# Side-chain swaps in a minibinder against a Bordetella DUF1488 protein

The target is a DUF1488 family protein from Bordetella, and the sequence used here may be just one domain of it.

Target sequence: MFDETARFSPNPKGVAFAFDDRGGDPCVGWVSVDALAELMGKDLSQSEALAAYEKHFCRIHAIVERKISVSQGSRVFVEDLFGA

The site lies mostly on beta strands, which carry R7 to S9, A16 to A18, P26 to V28 and W30. Loops add E4, T5, P10 to K13 and R75, and a helix adds Q46.

The binder is a helical, 94-residue minibinder that starts as: HDPLLDELREAHAEARGRDRAILLVGIARVESFPGPLTRAQVAADLLRHIRFSEARRERLRRALREAAEEIAAGLGDTEEGRELLAQAEEVLAQ

This is the structural model for those sequences.
Amino acid sequence: MFDETARFSPNPKGVAFAFDDRGGDPCVGWVSVDALAELMGKDLSQSEALAAYEKHFCRIHAIVERKISVSQGSRVFVEDLFGA
Amino acid sequence: HDPLLDELREAHAEARGRDRAILLVGIARVESFPGPLTRAQVAADLLRHIRFSEARRERLRRALREAAEEIAAGLGDTEEGRELLAQAEEVLAQ
Repeated sequence: MFDETARFSPNPKGVAFAFDDRGGDPCVGWVSVDALAELMGKDLSQSEALAAYEKHFCRIHAIVERKISVSQGSRVFVEDLFGA
Repeated sequence: HDPLLDELREAHAEARGRDRAILLVGIARVESFPGPLTRAQVAADLLRHIRFSEARRERLRRALREAAEEIAAGLGDTEEGRELLAQAEEVLAQ
């Protein structure tokens, strides 16, 4: 899914993006390049990381929503891909 | 104290919809990795994608120019620095 808010962000390497938490006001999310690489099964360039984010948009946003609901922030790491 | 962050926070407070989301991501990027490379990247990106008032546009252009000067002084002989200087020049020519 195309997301014009998404930007590659270094140190740590990841993709930052805006999301709507249903209050109508945007919040910031972030997903590590390592998590995106795990989803894609390979190492990723900067442009590939943005494409991987768009490909896995729904899963990444679902993880963010879950983490926020339990007060664990809005950053997605590799370990979050394997949560309960 | 980062004048670009101050400018972005003021713009974000006034913004709505798409512009507000893009500004929020820009603020997060500058906060996460302070320095002239990030400031130049974010200022140039915002100038390309958001239509600001004349006054705010000029303040953002100043921030971009100042970041570019820092890059030239410290990172001008690096490939990343040269590429970003070229991007800054392109945006500032508009």

Its second helix lies across the target's strands, while the following loop and third helix make further contacts. All structures here are generated by a model, and the effects on binding are predictions from scoring those interfaces, not measurements. Every swap is made in the binder, on the current lead, which is at first the starting design.

## 1. R29Y

R29Y is far inferior to the starting design by the score. The binder's R29, in helix 2, rests against the target's R7 despite their shared positive charge. Tyrosine removes that charge, but the model can no longer place the binder reliably. A bulky, rigid ring may fit poorly here.

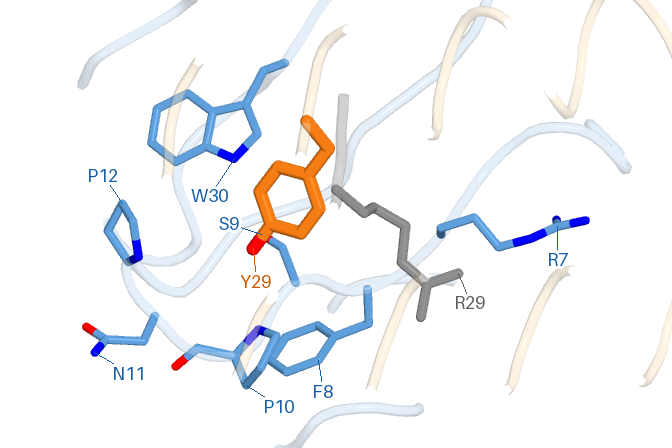
R29Y near the target's R7, F8 and S9, with the old side chain gray, the new one orange and target residues blue. Each close-up shows one of several predicted models, with close polar atoms joined by dashes; the discussion ignores those that don't recur across predictions.

## 2. R29K

With R29K, the score again marks the design as far inferior. Lysine keeps the positive charge beside the target's R7 but gives up arginine's flat, branched hydrogen-bonding head, which may be a poor trade. No dependable complex emerges to test that idea.

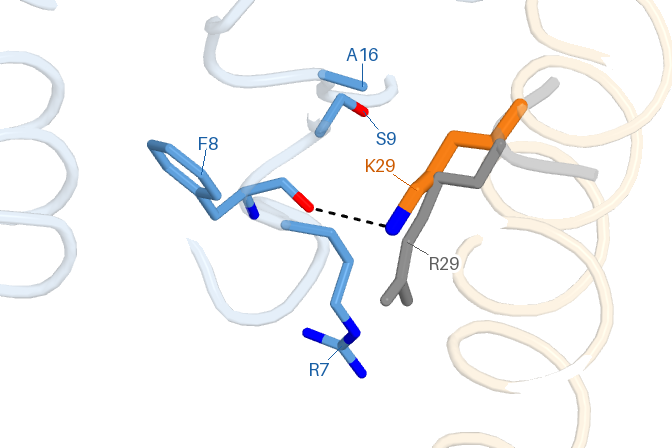
R29K with the target's R7, F8, S9 and A16.

## 3. A21G

A21G yields an inferior design by the score. The binder's A21, in helix 2, sits against the target's P26, whereas glycine only grazes T5 and A18. The binder's F33 also loses the target's P10. Removing the methyl group probably costs some packing, and glycine tends to loosen a helix.

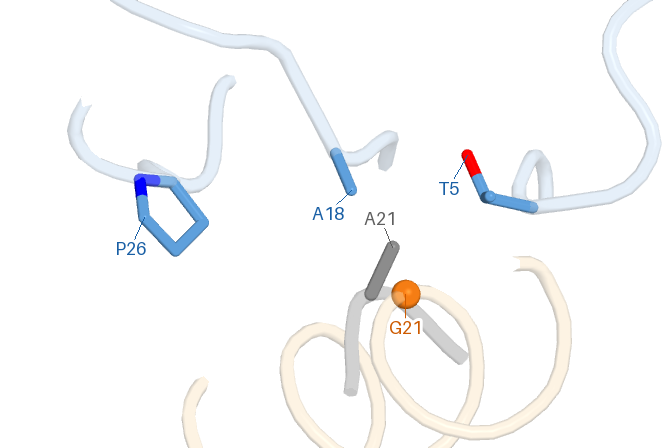
A21G with the target's T5, A18 and P26.

## 4. A44V and H49D

Together, A44V and H49D are far superior by the score, and this becomes the current lead. Both lie in helix 3. Position 44 makes no lasting contact with the target as either residue. H49 only brushes the target's R7, but D49 forms a salt bridge with it. That is the likelier source of the gain, although neither swap is tested alone.

The interface shifts as well. The binder's I22 now meets the target's R7, and its R29 hydrogen-bonds to the backbone of F8. The like-charge pairing with R7 passes from the binder's R29 to its R18. The binder's R20 loses its salt bridge to the target's D25, and F33 leaves the target's P10.

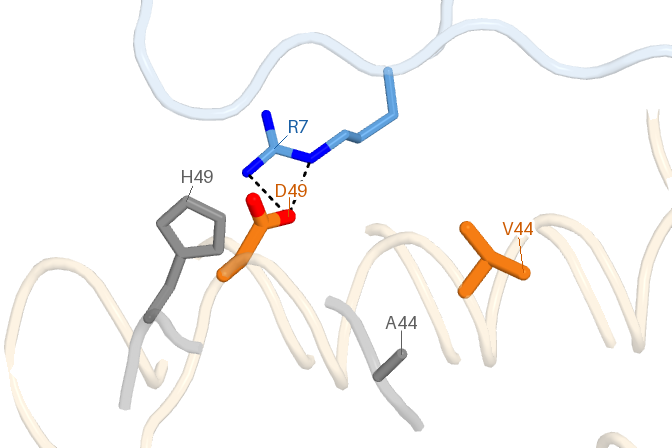
A44V and H49D with the target's R7.

## 5. D45S

By the score, D45S is far inferior to the current lead. The binder's D45, one turn from D49 in helix 3, lies against the target's R7. Serine is shorter and neutral, and the binder's placement becomes uncertain. R7 appears to favor a second acid nearby.

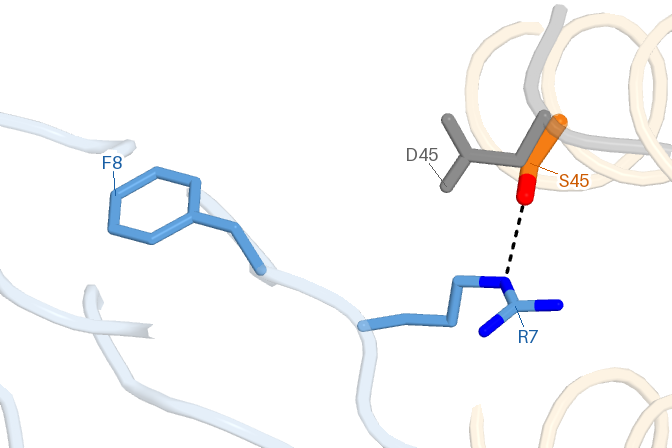
D45S with the target's R7 and F8.

## 6. I22E and L37N

Pairing I22E with L37N gives a far inferior score. The binder's I22, in helix 2, leans on the target's R7, and its L37, in helix 3, lightly touches P10 and N11. Both hydrophobic side chains turn polar, and the model finds no convincing arrangement. Either swap could be responsible.

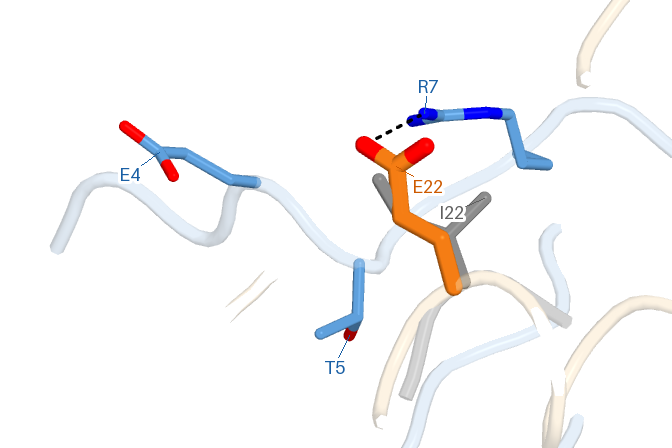
I22E with the target's E4, T5 and R7.

## 7. S32Y

S32Y comes out inferior by the score. The binder's S32, late in helix 2, hydrogen-bonds to the target's R75. Tyrosine also makes a hydrogen bond there and adds packing against R75, so the contacts do not explain the decline.

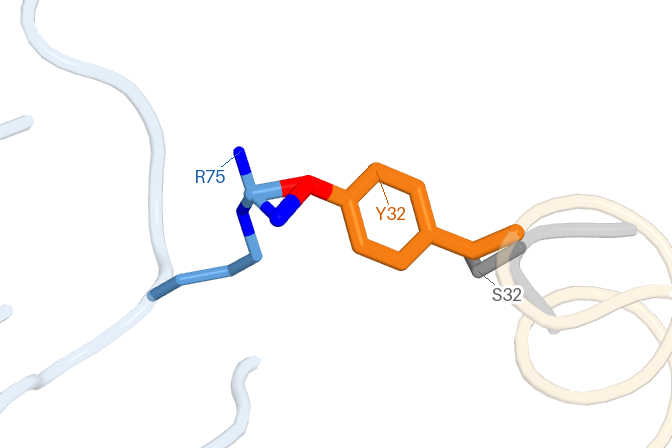
S32Y with the target's R75.

## 8. I22K

The I22K design is far inferior by the score, and its binding mode is unresolved. Lysine brings a positive charge to where isoleucine met the target's R7. Repulsion is plausible, but the design containing glutamate also fared badly, so lost hydrophobic packing is the simpler shared explanation.

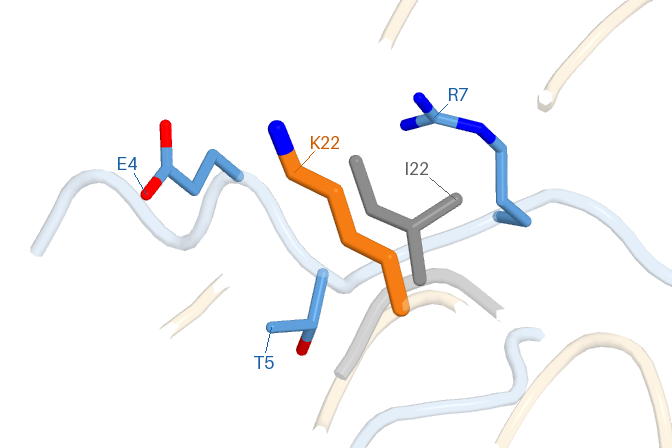
I22K with the target's E4, T5 and R7.

## 9. A21E and F33L

A21E with F33L scores as far inferior. In the current lead, the binder's A21 just skims the target's T5 and A18, while F33, in the loop after helix 2, nestles against P12, W30 and R75. Leucine lacks the aromatic face suited to those neighbors, and glutamate adds a charge near the strands. With no reliable complex, their effects cannot be separated.

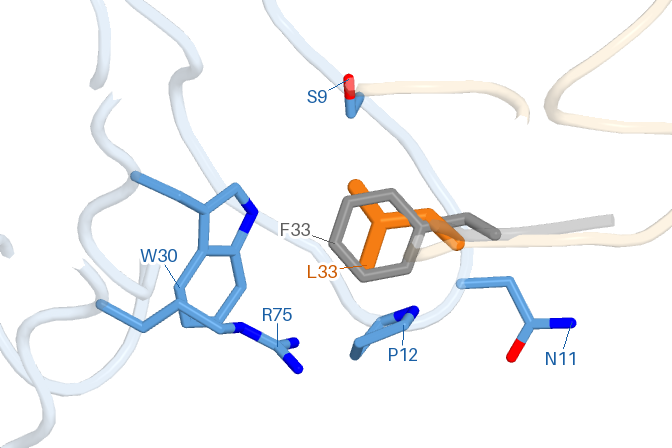
F33L with the target's S9, N11, P12, W30 and R75.

## 10. A21R

A21R is about level with the current lead by the score and is not kept. Arginine reaches further from helix 2 than alanine, lying against the target's A18 and forming a salt bridge with D20. The cost of ordering a long, flexible side chain may offset those contacts.

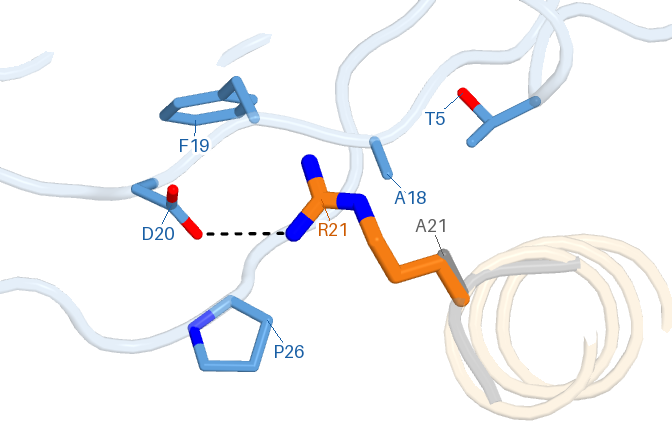
A21R with the target's T5, A18, D20 and P26.

## 11. A28V

A28V is superior by the score and becomes the current lead. The binder's position 28, in helix 2, faces the target's own V28 both before and after the swap. Valine's extra methyl groups probably fill this hydrophobic contact more snugly. The gain comes even though the binder's R18 stops packing against the target's E4.

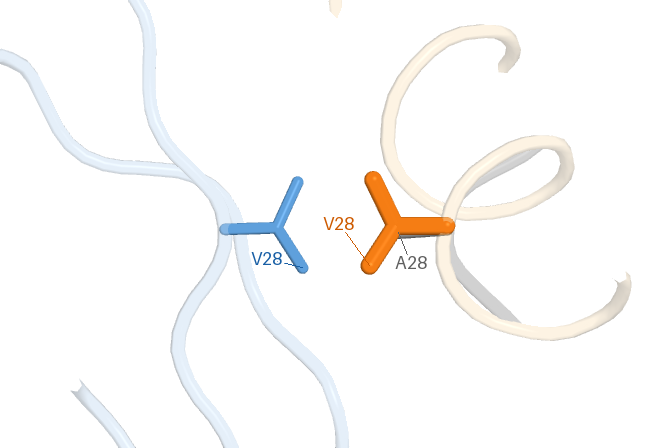
The binder's A28V with the target's V28.

## 12. A21M

The score is essentially unchanged by A21M, so alanine stays. Methionine trades faint contact with the target's T5 and A18 for packing against P26. Given the glycine and arginine results, this position seems to benefit from having a side chain but gains little from a longer one.

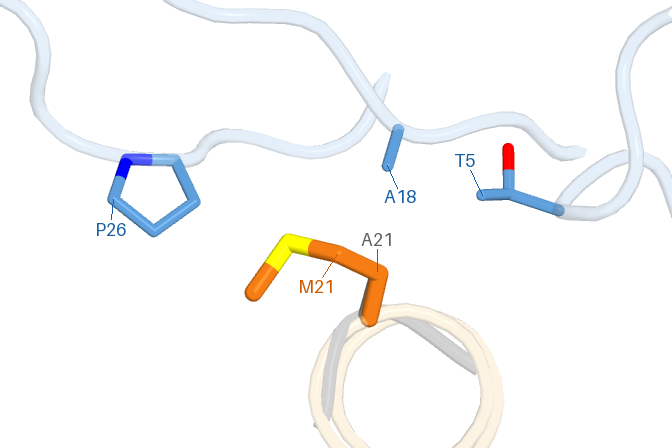
A21M with the target's T5, A18 and P26.

## 13. F33P

F33P makes the design inferior by the score. Proline keeps the loop's contact with the target's P12 but loses W30 and R75, presumably because it is too short to reach them. The binder's R18 regains the target's E4 and its L24 picks up C27, evidently without making up the difference.

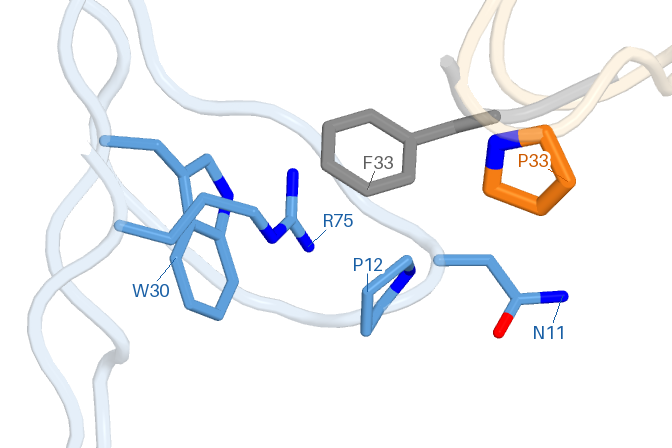
F33P with the target's N11, P12, W30 and R75.

## 14. V28A and F33I

Combining V28A and F33I leaves the design far inferior by the score. The first swap undoes the favorable valine opposite the target's V28, and the second removes the ring that meets P12, W30 and R75. The model cannot settle on a placement, perhaps because neighboring hydrophobic contacts shrink together.

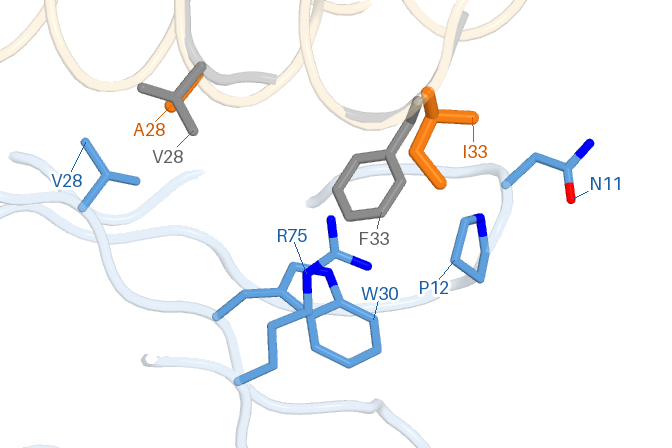
V28A and F33I laid onto the earlier design's pose, with the target's P12, V28, W30 and R75.

## 15. R29Q

R29Q proves superior by the score and takes over as the current lead. Like the arginine it replaces in helix 2, glutamine hydrogen-bonds to the target's S9 and the backbone of F8, and rests against A16. It drops the contact with R7 and carries no charge.

A neutral, branched polar head probably preserves the useful bonds without repelling R7. Lysine and tyrosine offer no such head, though both were tried on the starting design. Elsewhere, the binder's R18 moves away from the target's R7 and back against E4, while its F33 gains S9 and its Q41 gains F8.

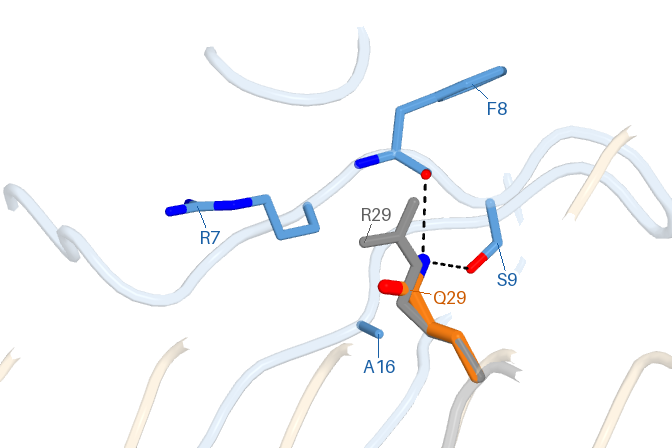
R29Q with the target's R7, F8, S9 and A16.

## 16. F33I

On its own, F33I is inferior by the score. Phenylalanine spans the target's S9, P12, W30 and R75, but isoleucine retains only P12, and the binder's L37 loses the target's N11. As with proline, a smaller aliphatic side chain seems unable to cover this patch.

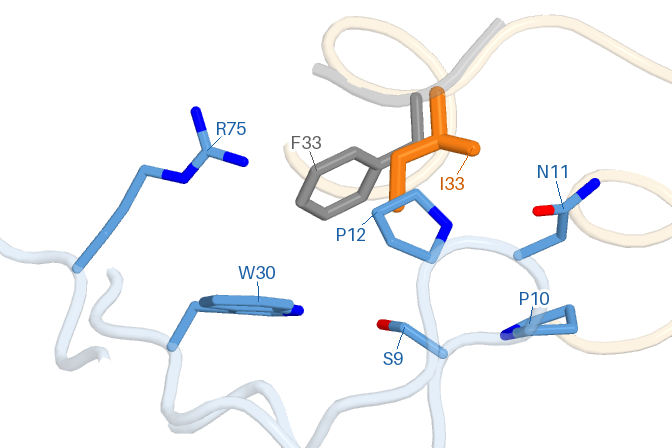
F33I with the target's S9, P12, W30 and R75.

## What this target wants from a binder

Design 15 is the best overall. It carries A28V, R29Q, A44V and H49D, is far superior to the start by the score, and has a confidently predicted interface.

Final sequence: HDPLLDELREAHAEARGRDRAILLVGIVQVESFPGPLTRAQVAVDLLRDIRFSEARRERLRRALREAAEEIAAGLGDTEEGRELLAQAEEVLAQ

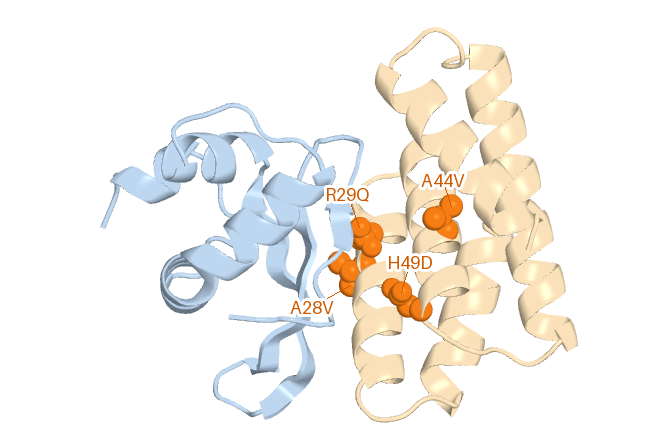
The final complex, with the target pale blue, the binder pale orange and side chains that differ from the start as orange spheres.

The predictions favor a binder that surrounds the target's R7, with acids at binder positions 45 and 49 and hydrophobic isoleucine at 22. Helix 2 should present a nonpolar face to the strands, with valine at 28 opposite the target's V28, alongside the binder's L24 and V25, which were never varied. Position 29 does best with neutral glutamine, bonding to the target's S9 and the F8 backbone. Position 33 favors an aromatic ring against the target's P12, W30 and R75.

The predictions argue against serine at binder position 45, lysine at 22, lysine or tyrosine at 29, smaller aliphatic residues at 33 and glycine at 21. Added contacts are no guarantee either: longer side chains at 21 bring no predicted gain, and tyrosine at 32 does worse than serine.